Designing a minibinder for hydrogenase maturation factor HoxT/HybE

The target is HoxT/HybE, a hydrogenase maturation factor from Gammaproteobacteria, possibly represented here by a single domain. Its binding site spans one side of a helix, several strands and the neighbouring loops.

Target sequence: MSVWVEDLSGRLTVAFHRIHETRMRGLPILNPALSVQVVGARAHAGDWLGVLVTPWCMNLVLIPGTDSEVRPGPQGSKLEIDLPGGRCELIASEEAGIGRFAACSIFSPMGGFPDQATAVATAEAVLDGLLSEPAHSWPTSAAGISRRDLLRGRLGS

Starting binder, 63 residues: SEFDTLHEFFQNYYNYFLQENEKEGGLTLEDIIEKVERLAYKYFPDYDPDVIQEVVDFFRRRQ

The two are predicted to dock like this:
Amino acid sequence: MSVWVEDLSGRLTVAFHRIHETRMRGLPILNPALSVQVVGARAHAGDWLGVLVTPWCMNLVLIPGTDSEVRPGPQGSKLEIDLPGGRCELIASEEAGIGRFAACSIFSPMGGFPDQATAVATAEAVLDGLLSEPAHSWPTSAAGISRRDLLRGRLGS
Amino acid sequence: SEFDTLHEFFQNYYNYFLQENEKEGGLTLEDIIEKVERLAYKYFPDYDPDVIQEVVDFFRRRQ
């Protein structure tokens, strides 16, 4: 794993630990069995790509590298990226210590996870699925299948 | 930012109420947004009401 991947993973972890202890503190929907953890972080086409597990969400996260063509717009705006498993729609976000990044919700809330190990295993499986070519090409006549629908189907719909 | 935190909060409760509504029924999507709006004011009483409404509008526009 490259040094910059580890550095960004640490920054993301610190930022979301802070959010957990401040702005999300005490909310009933938090899963107390879970903690903030970055899963499967790697360089992908010059960008940081990984899954963030928290007590309130599991998100696919992309942090653009210096030379990236991916340029997240203002907070809340949409962007699309191509992954081997298909095209993904992400939402632009921004946090102190990270800057601008983009995320896609995999799970929110996290009440269905009994422990951290289960959440991590799920995050790994989702990421492996998104980074693997499907057994067949996506049907062209079914254009418009969203990444959310794909993620939903992957998790045993 | 306050918007990011409120957005995650909204995503959590909006999805929670959608899942419950699939089982029980009886709520419109606007009903769900209004429920989550009331919770946002309850759990974030010190946040700028204009930011809370910005997130509410974000979820309304996605409908």
């Amino acid at each position: 794993m490259s040094v910059w991947v580890e550095d960004l993973s640490g920054r993301l972890t610190v930022a979301f630990h802070r959010i957990h202890e401040t702005r999300m503190r005490g909310l009933p929907i938090l899963n107390p069995a879970l903690s903030v953890q970055v899963v499967g972080a790697r360089a992908h086409a010059g960008d940081w790509l990984g899954v963030l597990v928290t007590p309130w969400c599991m998100n696919l996260v992309l942090i653009p590298g210096t030379d990236s063509e991916v340029r997240p717009g203002p907070q809340g705006s949409k962007l699309e990226i191509d992954l081997p498993g298909g095209r993904c729609e992400l939402i632009a976000s921004e946090e102190a210590g990270i800057g601008r990044f983009a995320a896609c919700s995999i799970f929110s809330p996290m009440g269905g996870f009994p422990d951290q190990a289960t959440a991590v295993a799920t995050a790994e499986a989702v990421l492996d699925g998104l980074l693997s070519e499907p057994a067949h090409s996506w049907p062209t006549s079914a254009a418009g299948i969203s990444r959310r629908d794909l993620l939903r189907g992957r998790l045993g719909s | 930012s306050e918007f990011d935190t409120l957005h995650e909060f909204f995503q959590n409760y909006y999805n929670y109420f959608l899942q419950e509504n699939e089982k029980e029924g009886g709520l419109t999507l606007e009903d769900i947004i209004e429920k989550v709006e009331r919770l946002a004011y309850k759990y974030f009483p010190d946040y700028d009401p204009d930011v809370i409404q910005e997130v509410v509008d974000f979820f309304r526009r996605r409908q």

The binder's first helix makes most of the starting contacts, reaching from target Q75 and S93 past W56 to I29, S108 and P109. Later parts of the binder meet target R23, L27, P28 and G76. All structures and binding effects described here are computed predictions, not laboratory measurements. Each candidate is made from the best design so far and compared with it, and every mutation is in the binder.

1. What does N to Y at position 12 do? Binder N12, in the first helix, sits against target I29, W56 and P109 and hydrogen bonds to S108 and the W56 backbone. The candidate comes out behind in the prediction, so the starting design stays. The binder can no longer be placed reliably, leaving the new contacts unknown. A rigid ring with a polar tip may fit poorly among these loops.

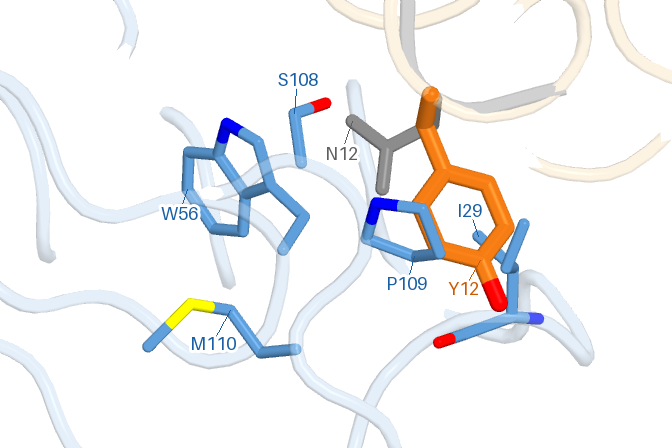
N to Y at position 12, overlaid on the earlier pose, with the old side chain gray, the new one orange, and target I29, W56, S108 and P109 blue. The close-ups each come from a single predicted structure, whose polar contacts are dashed; the text goes by what most predictions agree on, which may be fewer bonds.

2. How does F to L at position 44 fare? Binder F44 lies in a loop and only grazes target R23 and L27. The prediction puts this candidate behind, and F44 is kept. No dependable bound arrangement emerges. Since the ring has so little contact with the target, its value may lie in supporting the binder's own loop.

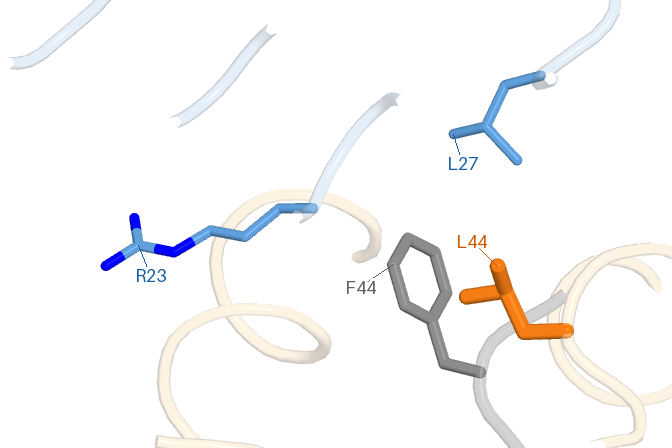
F to L at position 44, beside target R23 and L27.

3. What follows from S to R at position 1 together with Y to R at position 16? Binder S1, at the chain's start, hydrogen bonds to target Q75 and, through its backbone, to R23 and E95. Binder Y16, in the first helix, rests on target I29. The pair comes out behind in the prediction and is dropped. Its placement on the target is uncertain. Arginine could be a poor partner for nonpolar I29, or be repelled near R23, but neither mutation is tested alone.

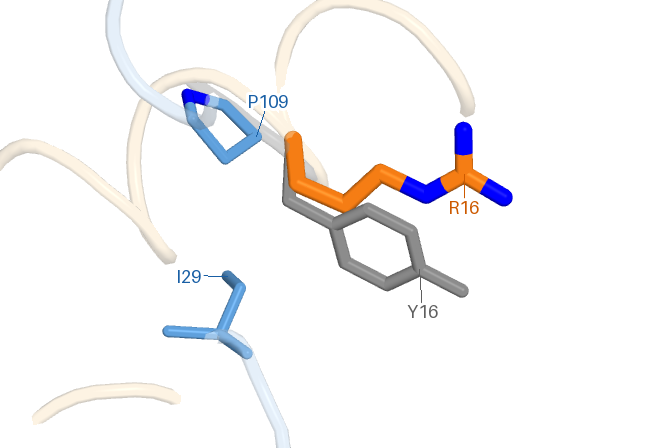
Y to R at position 16, overlaid on the earlier pose, with target I29 and P109.

4. What about F to W at position 9 with Y to F at position 47? Binder F9, in the first helix, touches target L27, while loop residue Y47 lies against target R23. This candidate falls behind in the prediction, and the starting design remains. There is no trustworthy pose to explain the result. One mutation enlarges a ring and the other removes a hydroxyl, and this comparison cannot separate their effects.

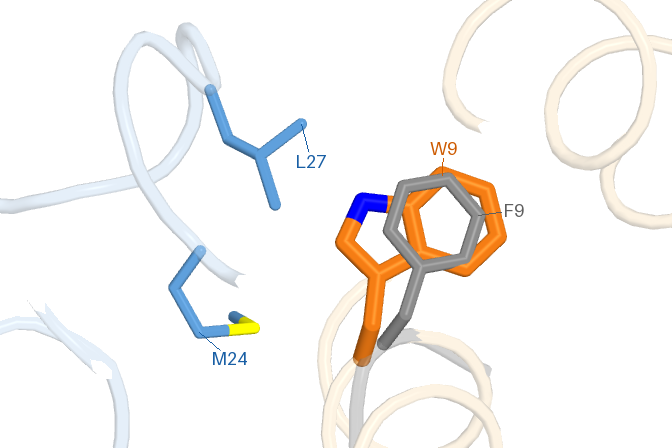
F to W at position 9, overlaid on the earlier pose, with target M24 and L27.

5. What happens with N to A at position 12? The binder's asparagine sits among target I29, W56 and P109, hydrogen bonding to S108 and the W56 backbone. Alanine comes out far ahead in the prediction and is carried forward. A12 keeps the contacts with I29 and P109, and its backbone still bonds to S108. Elsewhere, binder Y13 gains a hydrogen bond to the target I29 backbone and binder F58 reaches target K78, while binder E8 loses its bond to target N59. Burying a polar amide in this largely nonpolar spot probably costs more than its hydrogen bonds repay, and alanine also suits a helix.

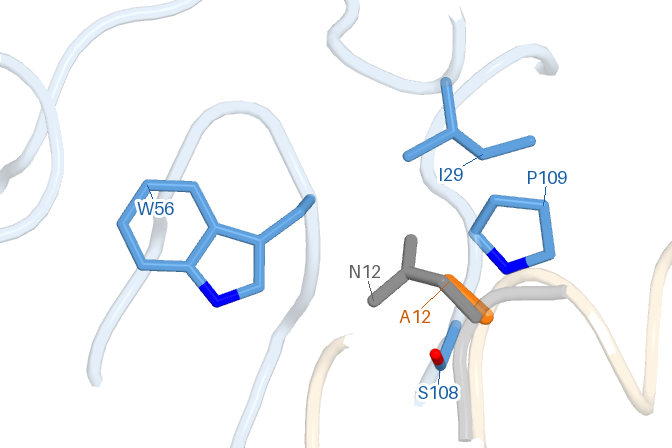
N to A at position 12, among target I29, W56, S108 and P109.

6. How does N to M at position 15 compare? Binder N15, a turn further along the first helix, touches target S108 and hydrogen bonds to its backbone. The prediction leaves this candidate far behind, so N15 stays. Methionine still touches S108 but cannot supply the hydrogen bond, which is the likely cost. Binder E8 also regains its bond to target N59, and binder F58 leaves target K78.

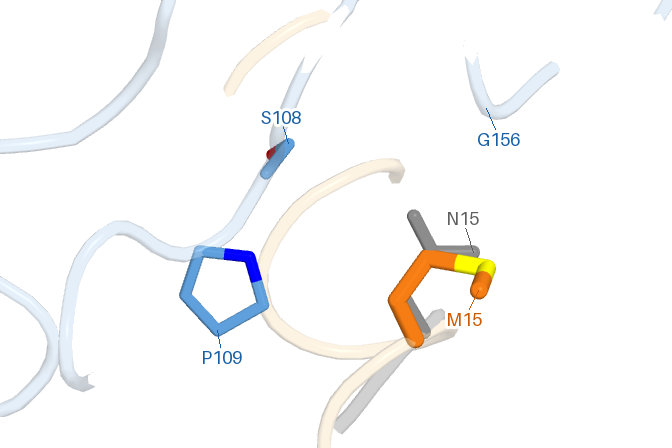
N to M at position 15, near target S108, P109 and G156.

7. What is the effect of A to Q at position 12? Binder A12 nestles against target I29 and P109, with its backbone bonded to S108. Glutamine comes out far behind in the prediction, and alanine is retained. The bound position is too uncertain to give contacts, but the result fits the idea that this spot disfavors a polar amide.

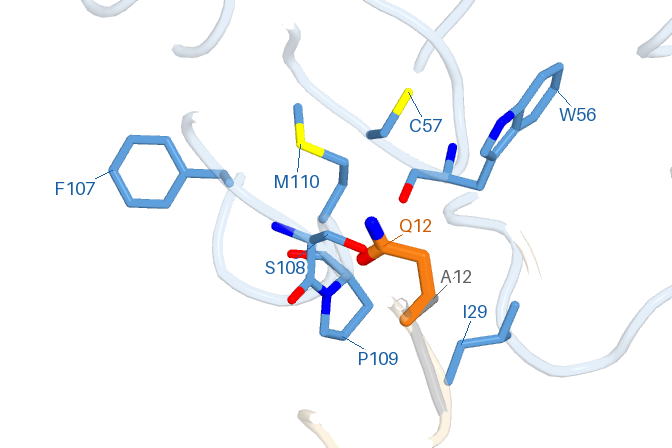
A to Q at position 12, overlaid on the earlier pose, with target residues including I29, W56, S108 and P109.

8. Where does F to T at position 44 leave the design? The binder's loop phenylalanine makes only glancing contact with target R23 and L27. This candidate lands far behind in the prediction and is set aside. T44 has no lasting contact with the target, binder Y47 settles against target R23, and binder F58 loses target K78. These shifts hardly explain so large an effect. With leucine also behind, the aromatic ring may be needed to hold the loop's shape.

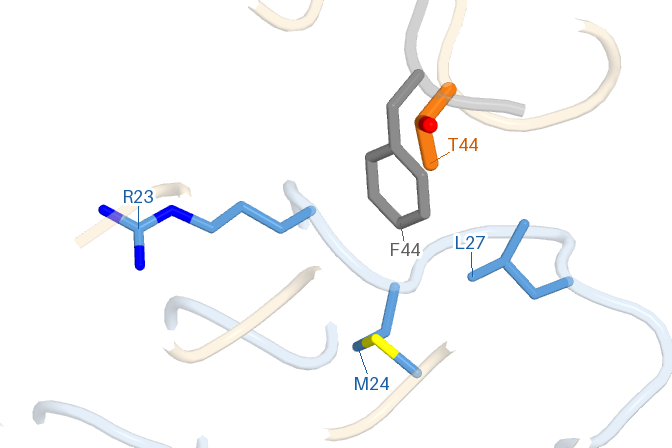
F to T at position 44, with target R23, M24 and L27.

9. What does Y to F at position 47 do alone? In the best design so far, binder Y47 just brushes target R23. The candidate comes out ahead in the prediction, and F47 is carried forward with A12. The ring now lies against R23, perhaps more easily without a hydroxyl to accommodate. A hydrogen bond to the target E94 backbone passes from binder D4 to S1, D4 shifts its packing from target S93 to E95, and binder A12 eases away from target I29. The result points to tryptophan as the liability in candidate 4, although that candidate still had N12.

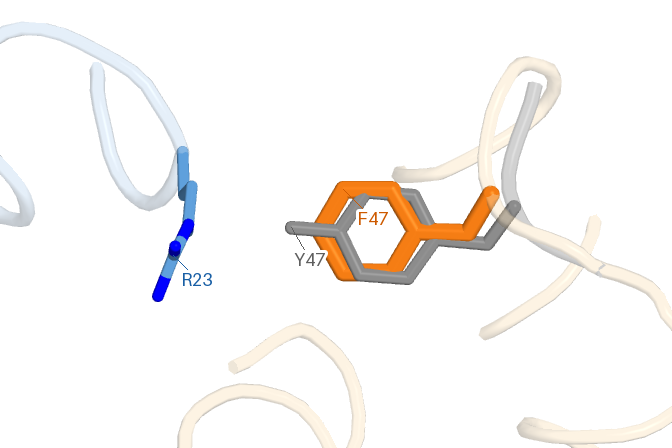
Y to F at position 47, beside target R23.

10. How do F to W at position 3 and D to T at position 4 work together? Early in the first helix, binder F3 covers target Q75 and G76. Binder D4 hydrogen bonds to target S93 and sits against E95, which shares its negative charge. The prediction places the pair ahead, and both mutations are kept. W3 covers the same residues, while T4 touches target F16 and hydrogen bonds to E95 and the E94 backbone. Binder E8 gains contact with target F16 and W56 and a bond to N59, though binder S1 and T5 lose bonds to target R23, and S1 a backbone bond to E94. Relief of charge repulsion is a plausible reason, but the larger ring may contribute too.

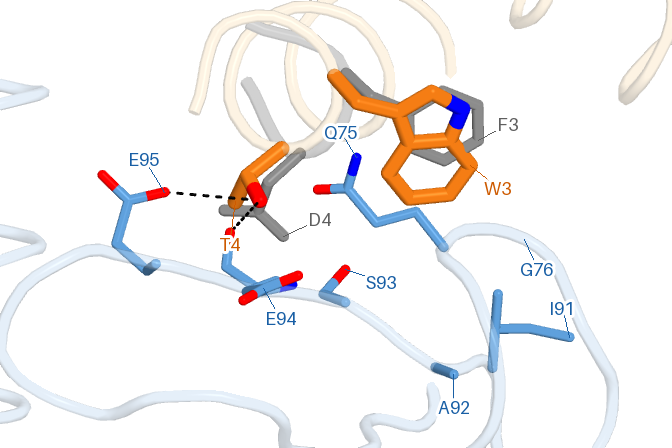
F to W at position 3 and D to T at position 4, with target Q75, G76 and I91 through E95.

11. What comes of A to M at position 12? Binder A12 contacts target I29 and P109 and bonds to S108 through its backbone. The two designs come out about level in the prediction, so alanine stays. Methionine keeps those contacts and adds target M24, L30, W56 and S108 to its packing, but binder Y13 loses its bond to the I29 backbone. The gains and the loss may cancel. There appears to be room here for a longer side chain that is flexible and nonpolar.

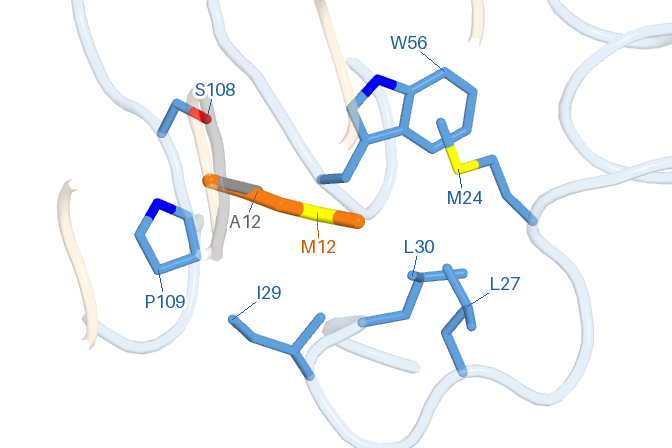
A to M at position 12, among target M24, L27, I29, L30, W56, S108 and P109.

12. What about W to I at position 3 with F to S at position 47? Binder W3 lies over target Q75 and G76, and binder F47 against target R23. This candidate comes out behind in the prediction, and both rings are retained. I3 reaches only Q75, and S47 hydrogen bonds to R23. Binder D46 loses its salt bridge to R23, and binder S1 and Q11 lose their links to target Q75 and S105, despite new contacts from binder E2, T5 and Y43. Losing broad aromatic surfaces probably hurts, though the cost cannot be assigned to either mutation.

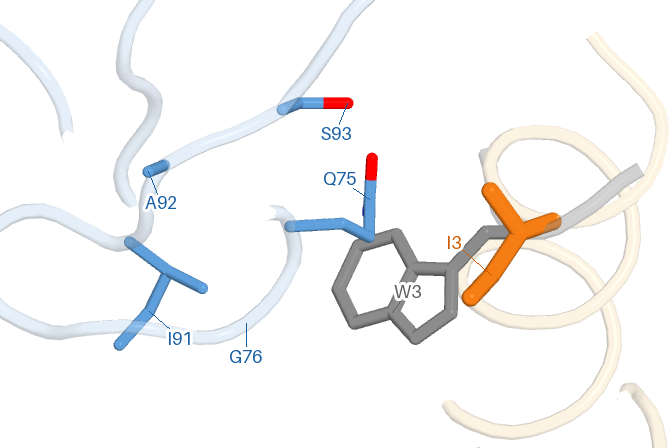
W to I at position 3, with target Q75, G76, I91, A92 and S93.

13. How does T to I at position 5 turn out? Binder T5, in the first helix, leans on target R23. The prediction shows essentially no change, and threonine stays. Isoleucine touches target I19 as well as R23, while binder E8 parts from target F16 and binder Q11 from target S105. The added nonpolar contact may simply offset those losses.

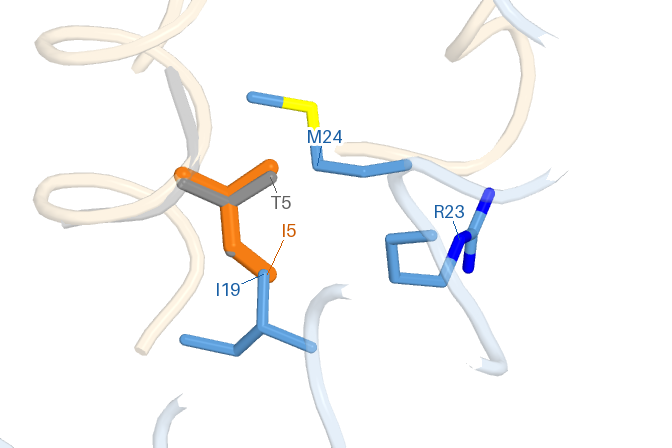
T to I at position 5, near target I19, R23 and M24.

14. What results from W to F at position 3 with A to P at position 12? Binder W3 covers target Q75 and G76, while binder A12 touches target I29 and P109 and makes a backbone bond to S108. The pair comes out far behind in the prediction and is dropped. F3 keeps the same partners. P12 touches I29, W56 and P109, but the bond to S108 is gone. Proline lacks a backbone NH and distorts helices, making it the likelier cause, though the change at position 3 may add to the loss.

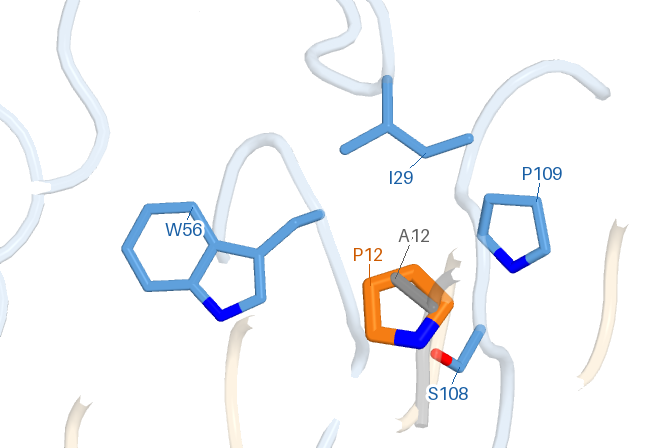
A to P at position 12, among target I29, W56, S108 and P109.

15. What does T to V at position 5 bring? Binder T5 rests on target R23, and valine replaces its hydroxyl with a methyl group. The candidate finishes about even in the prediction, so T5 is kept. V5 contacts target I19 and R23, binder S1 and T4 gain interactions with target E95, and binder E8 loses target F16. As with isoleucine, this suggests that polar and nonpolar branched side chains serve similarly here.

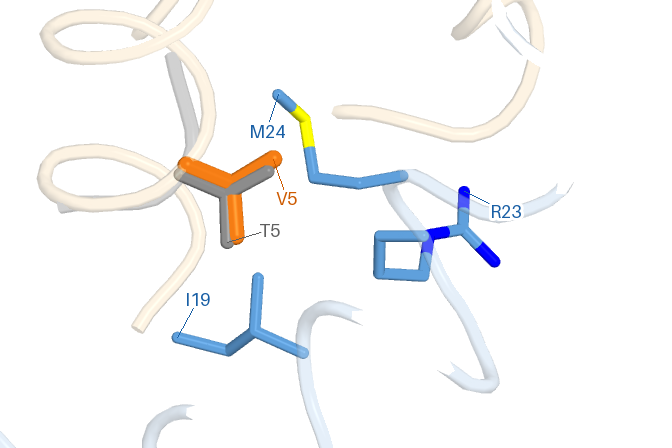
T to V at position 5, near target I19, R23 and M24.

16. How does Y to I at position 13 fare? Binder Y13, in the first helix, lies against target I29 and hydrogen bonds to its backbone. Isoleucine comes out behind in the prediction, and tyrosine stays. I13 still touches I29, but without the bond. Binder E8, Q11 and Y16 lose contact with target F16, S105 and I29 respectively, while binder Y43 gains target P28. Tyrosine probably helps seat the whole helix against the target.

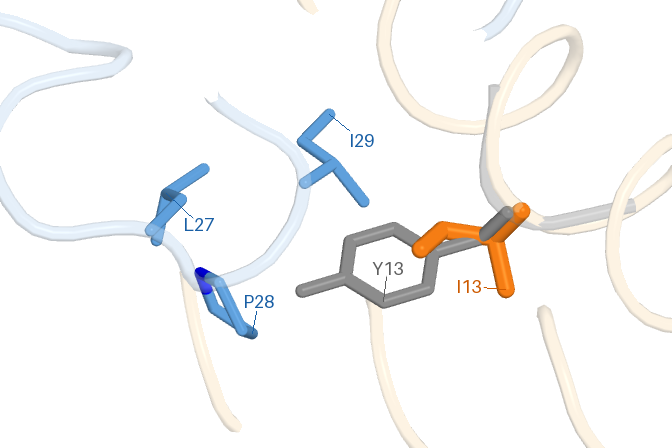
Y to I at position 13, beside target L27, P28 and I29.

The best design overall is candidate 10, which comes out far ahead of the start in the prediction and has a confidently modelled interface. It carries F to W at position 3, D to T at position 4, N to A at position 12 and Y to F at position 47.

Final sequence: SEWTTLHEFFQAYYNYFLQENEKEGGLTLEDIIEKVERLAYKYFPDFDPDVIQEVVDFFRRRQ

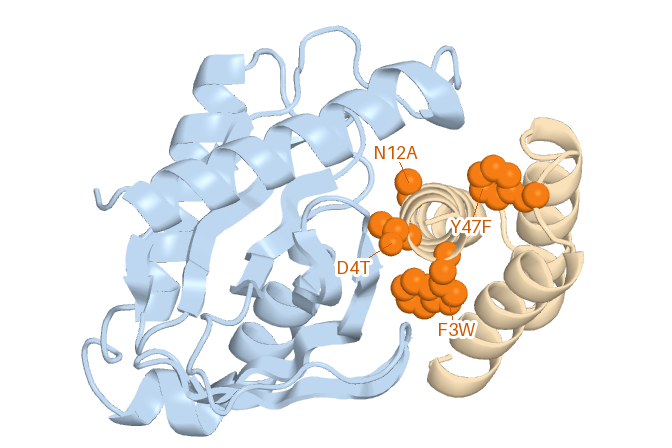
The final complex, with the target pale blue, the binder pale orange and the side chains that differ from the start as orange spheres.

Against this target, the predictions favor a helix laid across the site with a nonpolar side chain at binder position 12, facing target I29 and P109. Alanine is enough and methionine is tolerated, while asparagine, glutamine, tyrosine and probably proline are best avoided. Nearby, they favor side chains that hydrogen bond to the target backbone, binder Y13 to I29 and binder N15 to S108, over nonpolar replacements.

At the start of the helix, the favored pairing is binder W3 over target Q75 and G76 with uncharged T4 beside target E95. Position 5 accepts threonine, valine or isoleucine. Binder E8 bonds to target W56 and N59 in the model but is never varied, and binder F9 on target L27 is probably better left unenlarged. Around target R23, the predictions favor phenylalanine at binder positions 44 and 47, with binder D46 supplying a salt bridge. Smaller replacements for those rings are best avoided, most clearly at position 44.